# Fitting a nanobody to a PIN domain-containing protein

This site on a bacterial PIN domain-containing protein poses a problem of mixed chemistry. Its mostly helical surface sets leucine, valine and tyrosine among acids, arginines and histidines, so a binder must cover greasy patches without stranding charged groups away from water.

Target sequence: MRILFDTNVLLDALLARAPHQHNAVRLLDAVETGRLEGCLAATTLTTLAYFLERAYGPAQTRDDLAHLLRRFEVLPVTRQTIEAALGAGWKDFEDAVLHEAARLADADSLVTRNAPDFRAATLSVYTPAELLAALA

Starting nanobody: QVQLQESGGGLVQPGGSLRLSCAASGLTSSIRFSSWYRQAPGKERELVATTSGGGTLIQYADSVKGRFTISRDNAKNTVSLQMNSLKPEDTAVYYCNLILWFSPEGLEYWGQGTQVTVSS

Co-folded model of the target and the binder:
């Protein structure tokens, strides 16, 4: 099952954002051990770099990103992706881009801690807790 | 095999202090986060304090800010929790948690727990 990770789920894990960090780390553990096939949009990597560099500096950031690349499939964000996201008419353009990147790559679902932000999604949407329960 | 050993728990009066220690062995990769969690009877396990592997990020639960201090000794692979001004509400089993990168057995490791009891 190929799951696109919302950027905030990765930030929760990597920035230790309580109370969300624990479930986010358990999902990363599922990806690490092969219980889950993790995907992330190419634009998520640049957003992660921005926040992680401010928190930890460039050396730790490079290590974190390299680790993610070893375990996650990186989904393209192309002109087609952007045109599809613009046409979808979502309030949050970044969320629309994430959704359309997942849809165009035939991912099965998304995971986000704020499912209302994805209420217009055509793919299945899990919270971290819901996805962990489904893996059990 | 990564193994964590907590120590330093016990019985203490309100207002007292304890220092918990967690020694890690069998590490084959770098530590990304070291944390202390606690679980009181009938409650969910909750985060108490976290520090990053390089020490650049330190976070505390609101309920312990100003009273507890997390610290690391990287040379000894030890994480500690200094607990001051202890209250009955701090009574719980305290667990050491490590998050590692590049571990084929998984990212997250837990100790067995050490009991802290704050009672007059």
């Amino acid at each position: 099952m190929r799951i696109l990770f919302d950027t905030n789920v990765l930030l929760d894990a990597l920035l230790a954002r309580a109370p969300h960090q624990h479930n986010a780390v358990r999902l990363l553990d599922a990806v690490e051990t092969g219980r889950l096939e993790g995907c992330l949009a190419a634009t998520t990597l640049t957003t992660l770099a921005y926040f992680l560099e401010r928190a930890y500096g460039p050396a730790q950031t490079r290590d974190d990103l390299a680790h993610l690349l070893r375990r996650f499939e990186v989904l393209p964000v192309t002109r087609q992706t952007i045109e599809a996201a613009l046409g979808a008419g979502w309030k949050d353009f970044e969320d629309a881009v994430l959704h359309e990147a997942a849809r165009l790559a035939d991912a099965d679902s998304l995971v986000t801690r704020n499912a209302p932000d994805f209420r217009a999604a055509t793919l299945s949407v899990y919270t971290p807790a819901e996805l962990l329960a489904a893996l059990a | 095999q990564v193994q964590l050993q907590e120590s330093g728990g016990g019985l203490v009066q309100p207002g007292g202090s304890l220092r918990l220690s967690c020694a890690a062995s069998g590490l084959t990769s770098s530590i990304r986060f070291s944390s202390w969690y606690r679980q009181a009877p009938g409650k969910e396990r909750e985060l108490v304090a976290t520090t990053s592997g390089g020490g650049t990020l330190i976070q505390y639960a609101d309920s312990v800010k100003g009273r507890f201090t997390i610290s690391r000794d990287n040379a000894k692979n030890t994480v500690s929790l200094q607990m001051n001004s202890l209250k009955p509400e701090d009574t719980a089993v305290y667990y050491c948690n490590l998050i590692l990168w590049f571990s084929p057995e998984g990212l997250e490791y837990w100790g067995q727990g050490t009991q802290v009891t704050v009672s007059s």

All structures and all changes in binding described here are computed, and none has been checked by experiment. Residues are numbered sequentially along each chain, not by an antibody scheme. Every mutation is in the nanobody, whose binding loops are CDR1, CDR2 and CDR3. Each variant is built from and compared with the baseline, the best design so far.

1. What does p.Leu107Trp do in CDR3? Prediction: the variant scores below the baseline and is set aside. The binder's Leu107 rests against target Leu28, Asp29 and Glu32, and its backbone forms a hydrogen bond to that aspartate. Tryptophan keeps all this and reaches target His67, while binder Phe33 gains target Leu15. However, binder Arg32 and Phe102 lose target Gln60 and Arg70, respectively, which suggests that making room for the large ring disturbs other contacts.

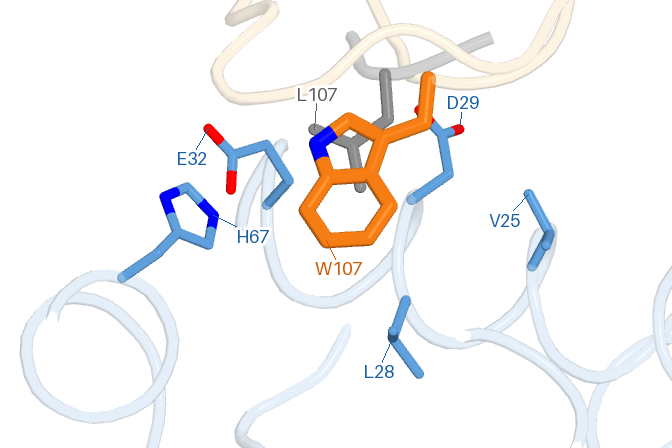
The p.Leu107Trp site with target Leu28, Asp29, Glu32 and His67, showing the old side chain in gray, the new one in orange and target residues in blue. Throughout, dashed lines are the polar contacts of just the one model drawn; the text counts only contacts that most of the models share.

2. How does the CDR3 pair p.Phe102Met + p.Leu107Asn fare? Prediction: it is far inferior by the score. The binder gives up an aromatic ring lying against target His67 and Arg70, and trades its greasy leucine for a polar amide. No reliable placement on the target emerges, so the new contacts are unknown.

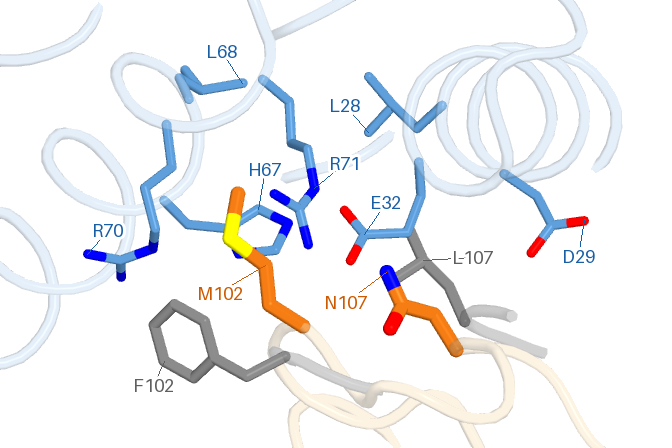
The p.Phe102Met + p.Leu107Asn variant overlaid on the baseline pose, with target Leu28, Glu32, His67 and Arg70.

3. What about p.Leu107Asn alone? Prediction: binding is expected to be much weaker. The pose is again uncertain, so this mutation is enough to unsettle the model without the methionine. Asparagine resembles leucine in shape, but its amide is probably a poor partner for the hydrocarbon side chain of target Leu28.

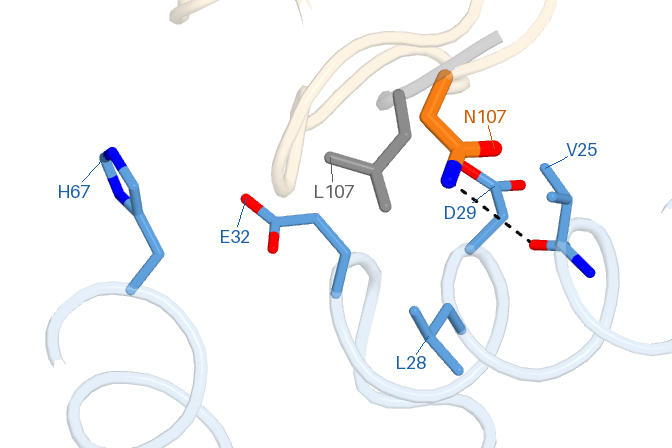
A close view of p.Leu107Asn with target Leu28, Asp29 and Glu32.

4. What follows from p.Ile99Lys + p.Leu107Gly, both in CDR3? Prediction: the variant scores about level with the baseline, which stays in place. The nanobody adopts a different pose. Its Ile99 lay against target Val25, whereas the lysine meets target Ala16, and the glycine only grazes target Val25. The tie therefore says little about how either mutation suits the original arrangement.

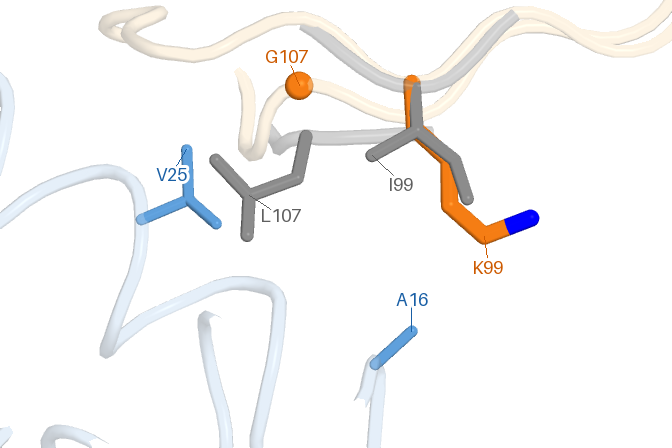
The p.Ile99Lys + p.Leu107Gly sites with target Ala16 and Val25, the old binder overlaid on the new pose.

5. Does p.Ser52Asn in CDR2 make a difference? Prediction: the modelled interaction gets weaker. Serine sits against target Tyr56, but asparagine hardly reaches it. Binder Phe33 and Leu57 also leave that ring, and binder Arg32 leaves target Gln60. New contacts form with target Leu15, Glu32 and Arg71, yet they apparently fail to repay a looser fit around the tyrosine.

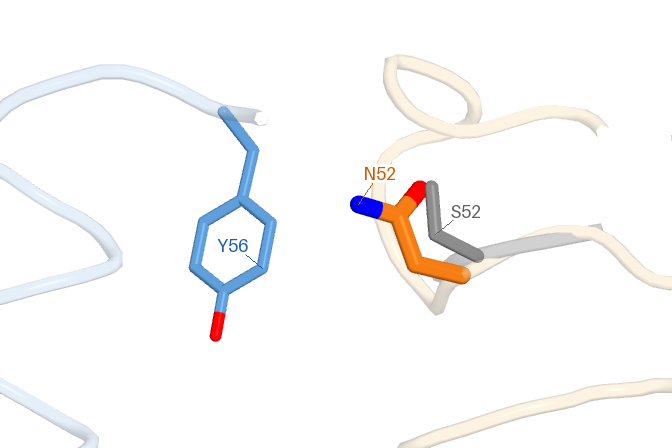
The p.Ser52Asn mutation beside target Tyr56.

6. How does p.Leu107Phe compare? Prediction: it scores far below the baseline. The complex cannot be modelled with confidence, leaving no new contacts to inspect. Phenylalanine is hydrophobic like leucine, but larger and flat. Taken with the tryptophan result, this suggests that shape matters as well as greasiness beside target Leu28.

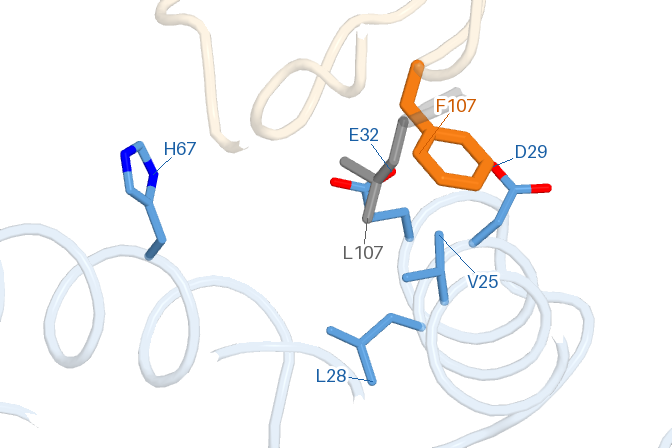
A close view of p.Leu107Phe with target Val25, Leu28, Asp29 and Glu32.

7. What is the effect of p.Thr50Phe + p.Leu107Ala? Prediction: the variant is predicted to bind much more weakly. In CDR2, a threonine that just brushes target Ala16 becomes a bulky ring, while the CDR3 leucine shrinks to a methyl side chain. Crowding or lost packing could be responsible, but the pose is unresolved and the two effects cannot be separated.

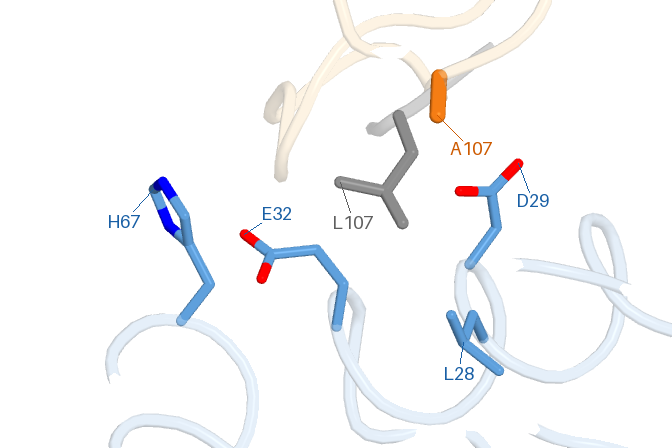
The p.Leu107Ala mutation with target Leu28, Asp29, Glu32 and His67.

8. What does p.Leu107Gly do by itself? Prediction: by the score, it is greatly inferior. No dependable pose is found. Glycine removes the side chain that lay along target Leu28, Asp29 and Glu32, and may loosen the loop too. The tie in variant 4 thus seems to depend on the accompanying lysine and the different pose.

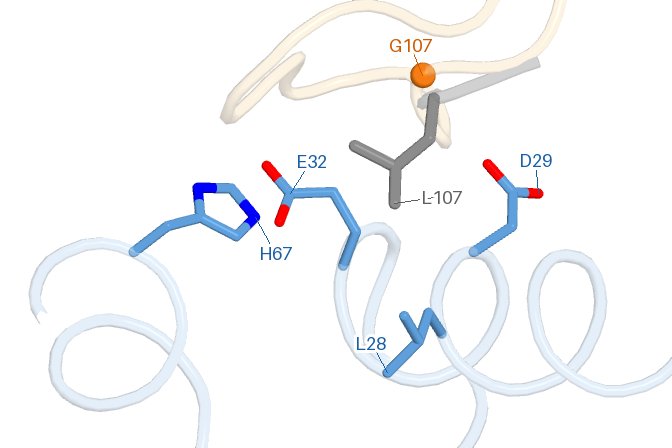
The p.Leu107Gly variant overlaid on the baseline pose, with target Leu28, Asp29 and Glu32.

9. Where does p.Ile99Val + p.Phe102Lys in CDR3 lead? Prediction: the variant scores above the baseline and replaces it, so both mutations carry forward. Valine keeps isoleucine's contact with target Val25. Lysine keeps phenylalanine's contact with target His67, but in place of packing against target Arg70 it brings a like charge close to it. Nearby, binder Trp101 takes over target Tyr56 and Gln60 from binder Arg32, which now leans on target Leu14 as binder Phe33 leaves it. This rearrangement may outweigh the repulsion, though neither mutation can be credited alone.

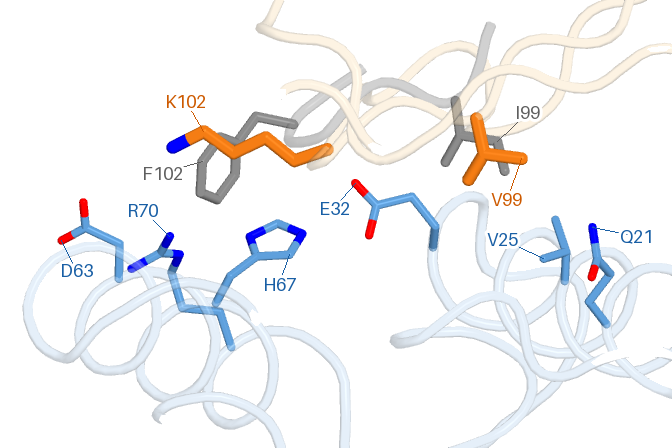
The p.Ile99Val + p.Phe102Lys sites with target Val25, Asp63, His67 and Arg70.

10. What happens with p.Ser103Phe in CDR3? Prediction: the modelled interaction gets far weaker. The serine's backbone forms a hydrogen bond to target Glu32, whereas the variant has no trustworthy pose. Phenylalanine could in principle make the same backbone bond, so its bulk may be preventing the loop from settling there.

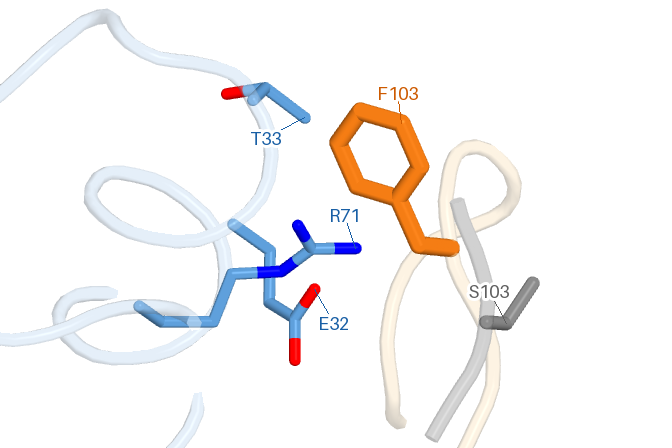
A close view of p.Ser103Phe with target Glu32, Thr33 and Arg71.

11. How does the design respond to p.Thr50His in CDR2? Prediction: the modelled interface deteriorates sharply. In the current baseline, the threonine is hydrogen-bonded to target Gln21. Histidine instead lies against target Ala16, which binder Phe33 abandons for target Leu14. Binder Arg32 loses its packing and hydrogen bond with that leucine and returns to target Tyr56 and Gln60. The larger ring plausibly displaces its neighbours as well as costing a polar contact.

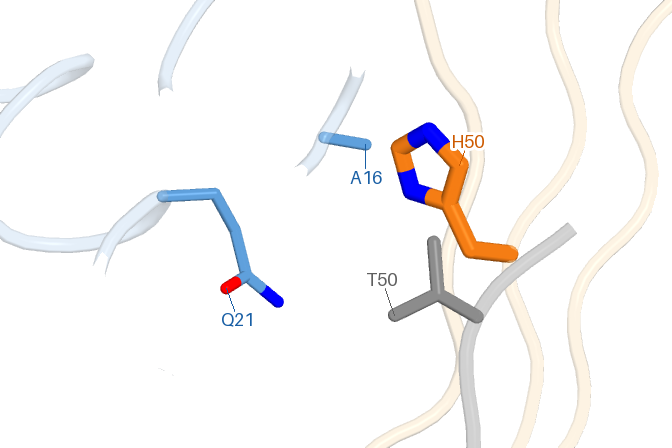
The p.Thr50His mutation with target Ala16 and Gln21.

12. What comes of p.Trp101Gln in CDR3? Prediction: the variant is predicted to bind more tightly and becomes the baseline. Tryptophan presses against target Tyr56, Gln60 and Asp64, while glutamine only skims target Gln60, Asp64 and His67. Binder Arg32 also loses its hydrogen bond to the backbone of target Leu14. These contacts do not explain the gain, although a smaller, neutral polar group may be easier to accommodate beside this largely polar patch.

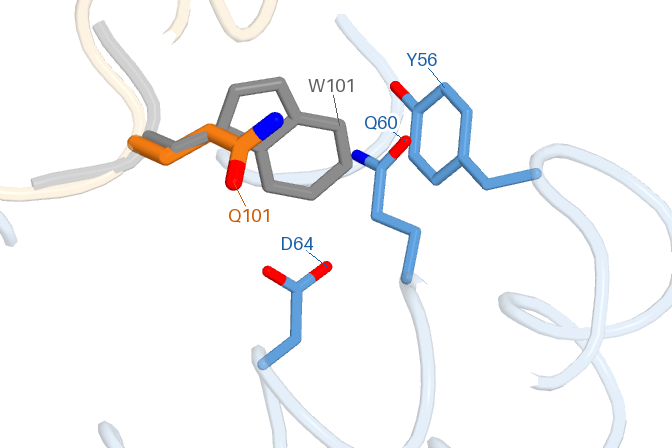
A close view of p.Trp101Gln with target Tyr56, Gln60 and Asp64.

13. How does p.Phe33Trp + p.Leu107Glu perform? Prediction: it scores far below the new baseline. The CDR1 ring touching target Ala16 grows larger, and an acid replaces the leucine beside target Asp29 and Glu32. Charge repulsion is a reasonable suspicion, but so is crowding in CDR1, and the model offers no credible pose to distinguish them.

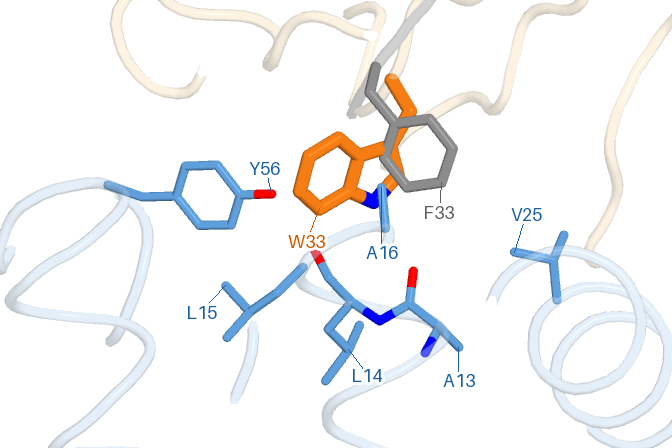
The p.Phe33Trp site, with the variant overlaid on the baseline pose, among target Leu14, Leu15, Ala16 and Tyr56.

14. What does p.Leu107Ser bring? Prediction: much weaker binding is expected. The nanobody's position on the target becomes uncertain. Small and polar, serine probably cannot cover the stretch of target Leu28, Asp29 and Glu32 that leucine spans, in keeping with the single asparagine and glycine mutations.

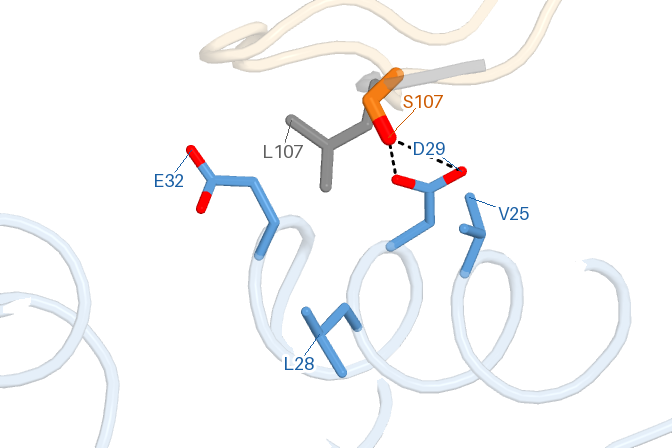
The p.Leu107Ser mutation with target Val25, Leu28, Asp29 and Glu32.

15. What is the result of p.Phe33Glu + p.Lys102Trp? Prediction: the pair is markedly inferior by the score. Glutamate retains the CDR1 contact with target Ala16. Tryptophan keeps lysine's contact with target His67, adds target Leu14, Leu28 and Leu68, and forms a hydrogen bond to target Asp64. Meanwhile, Tyr37 in the binder's framework loses its hydrogen bond to target Gln21. Placing an acid against a nonpolar patch may be costly, but neither mutation is tested alone.

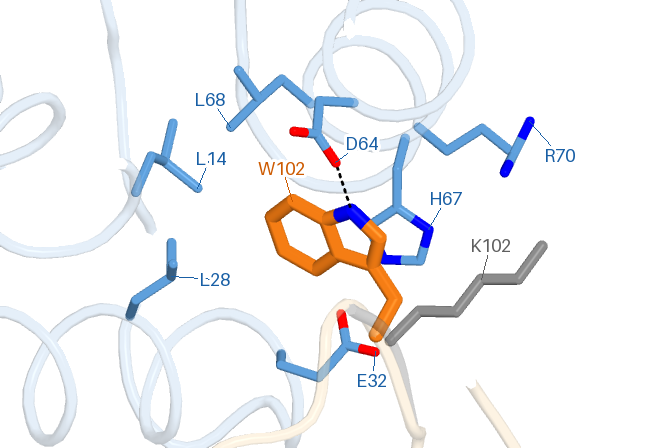
The p.Lys102Trp mutation with target Leu14, Leu28, Asp64, His67 and Leu68.

16. Where does p.Lys102Phe + p.Leu107Gly stand? Prediction: the modelled interface deteriorates greatly. The restored phenylalanine nestles among target Leu14, Asp64, His67 and Leu68, and binder Leu47 gains target Ala18. Glycine keeps the backbone hydrogen bond to target Asp29 but none of leucine's packing, and binder Ser103 loses its bond to target Glu32. Variant 8 makes the glycine a likely contributor, though removing the lysine may also matter.

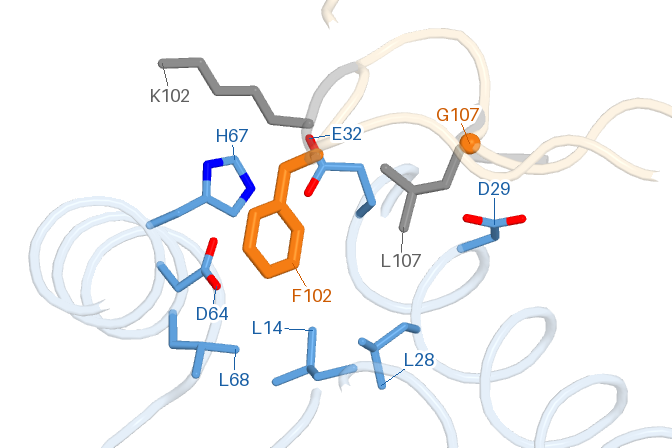
The p.Lys102Phe + p.Leu107Gly sites with target Leu14, Leu28, Asp29, His67 and Leu68.

17. What changes with p.Gln101Glu + p.Ser103Thr in CDR3? Prediction: the modelled interaction gets much weaker. Threonine preserves serine's backbone bond to target Glu32. Where glutamine made only glancing contacts, glutamate forms a hydrogen bond to target Gln60 but puts a negative charge near target Asp64. Repulsion may outweigh the new bond, although an effect of threonine's extra methyl group cannot be excluded.

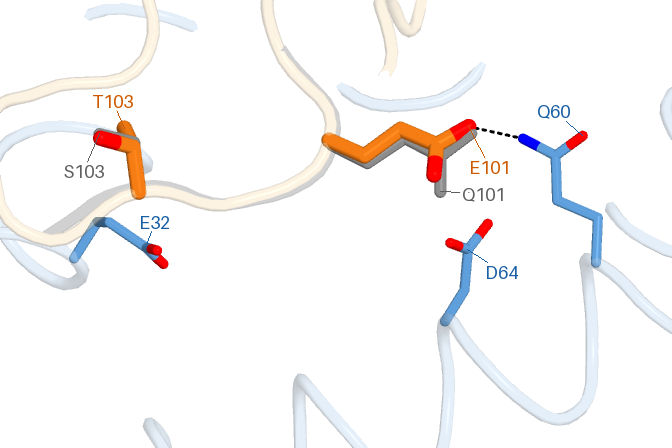
The p.Gln101Glu + p.Ser103Thr sites with target Glu32, Gln60 and Asp64.

18. How does p.Lys102Asn fare? Prediction: it scores far below the baseline. Asparagine still touches target His67 and removes the like charge near target Arg70, so the contacts do not account for the loss. Lysine's length, or its attraction to acidic target residues farther away, might contribute.

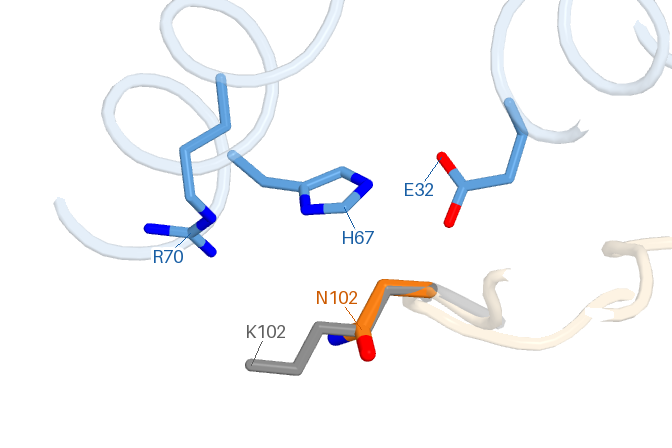
A close view of p.Lys102Asn with target Glu32, His67 and Arg70.

The best design overall is variant 12, which carries p.Ile99Val + p.Trp101Gln + p.Phe102Lys. It is predicted to bind far more tightly than the starting nanobody, and its interface is modelled with confidence.

Final nanobody: QVQLQESGGGLVQPGGSLRLSCAASGLTSSIRFSSWYRQAPGKERELVATTSGGGTLIQYADSVKGRFTISRDNAKNTVSLQMNSLKPEDTAVYYCNLVLQKSPEGLEYWGQGTQVTVSS

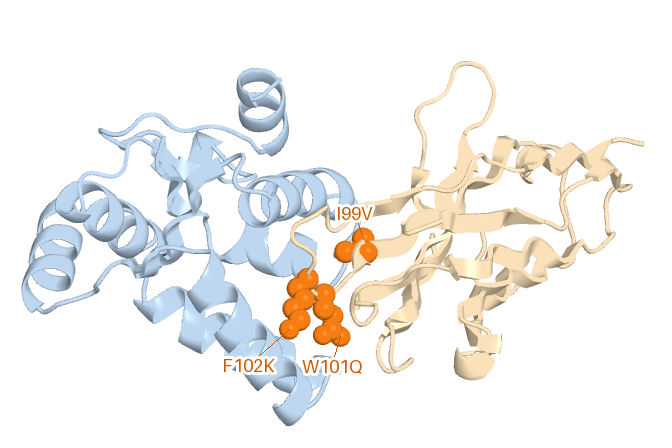
The whole final complex, with the target in pale blue, the binder in pale orange and the side chains that differ from the start as orange spheres.

For this target, the predictions most clearly favor leucine at binder position 107, a medium-sized, branched hydrophobic side chain lying along target Leu28, Asp29 and Glu32. Elsewhere in CDR3, they favor Val99 against target Val25 in combination with the long, positive Lys102 against target His67, and neutral, polar Gln101 near target Asp64. The binder's small Ser103 offers a backbone hydrogen bond to target Glu32, and its Glu108, never varied, bonds to target His22.

Outside CDR3, the favored design keeps aromatic Phe33 on target Ala16 and small side chains at binder Thr50 and Ser52. Several unvaried residues complete the modelled interface. Binder Arg32 forms a salt bridge with target Asp64, and binder Leu57 covers target Leu15, Ala55 and Tyr56. Binder Tyr37 forms a hydrogen bond to target Gln21, while binder Thr56 and Gln59 bond to the backbones of target Ala55 and Ala16, respectively.

In this pose, the predictions argue against aromatic, polar or tiny replacements at binder position 107, histidine at 50, asparagine at 52 or 102, and phenylalanine at 103. Acids at binder positions 33 and 101 are also suspect, though they appear only in paired mutations. Extra contacts from a large ring are no guarantee of tighter predicted binding, and at position 101 the predictions favor the smaller, uncharged amide.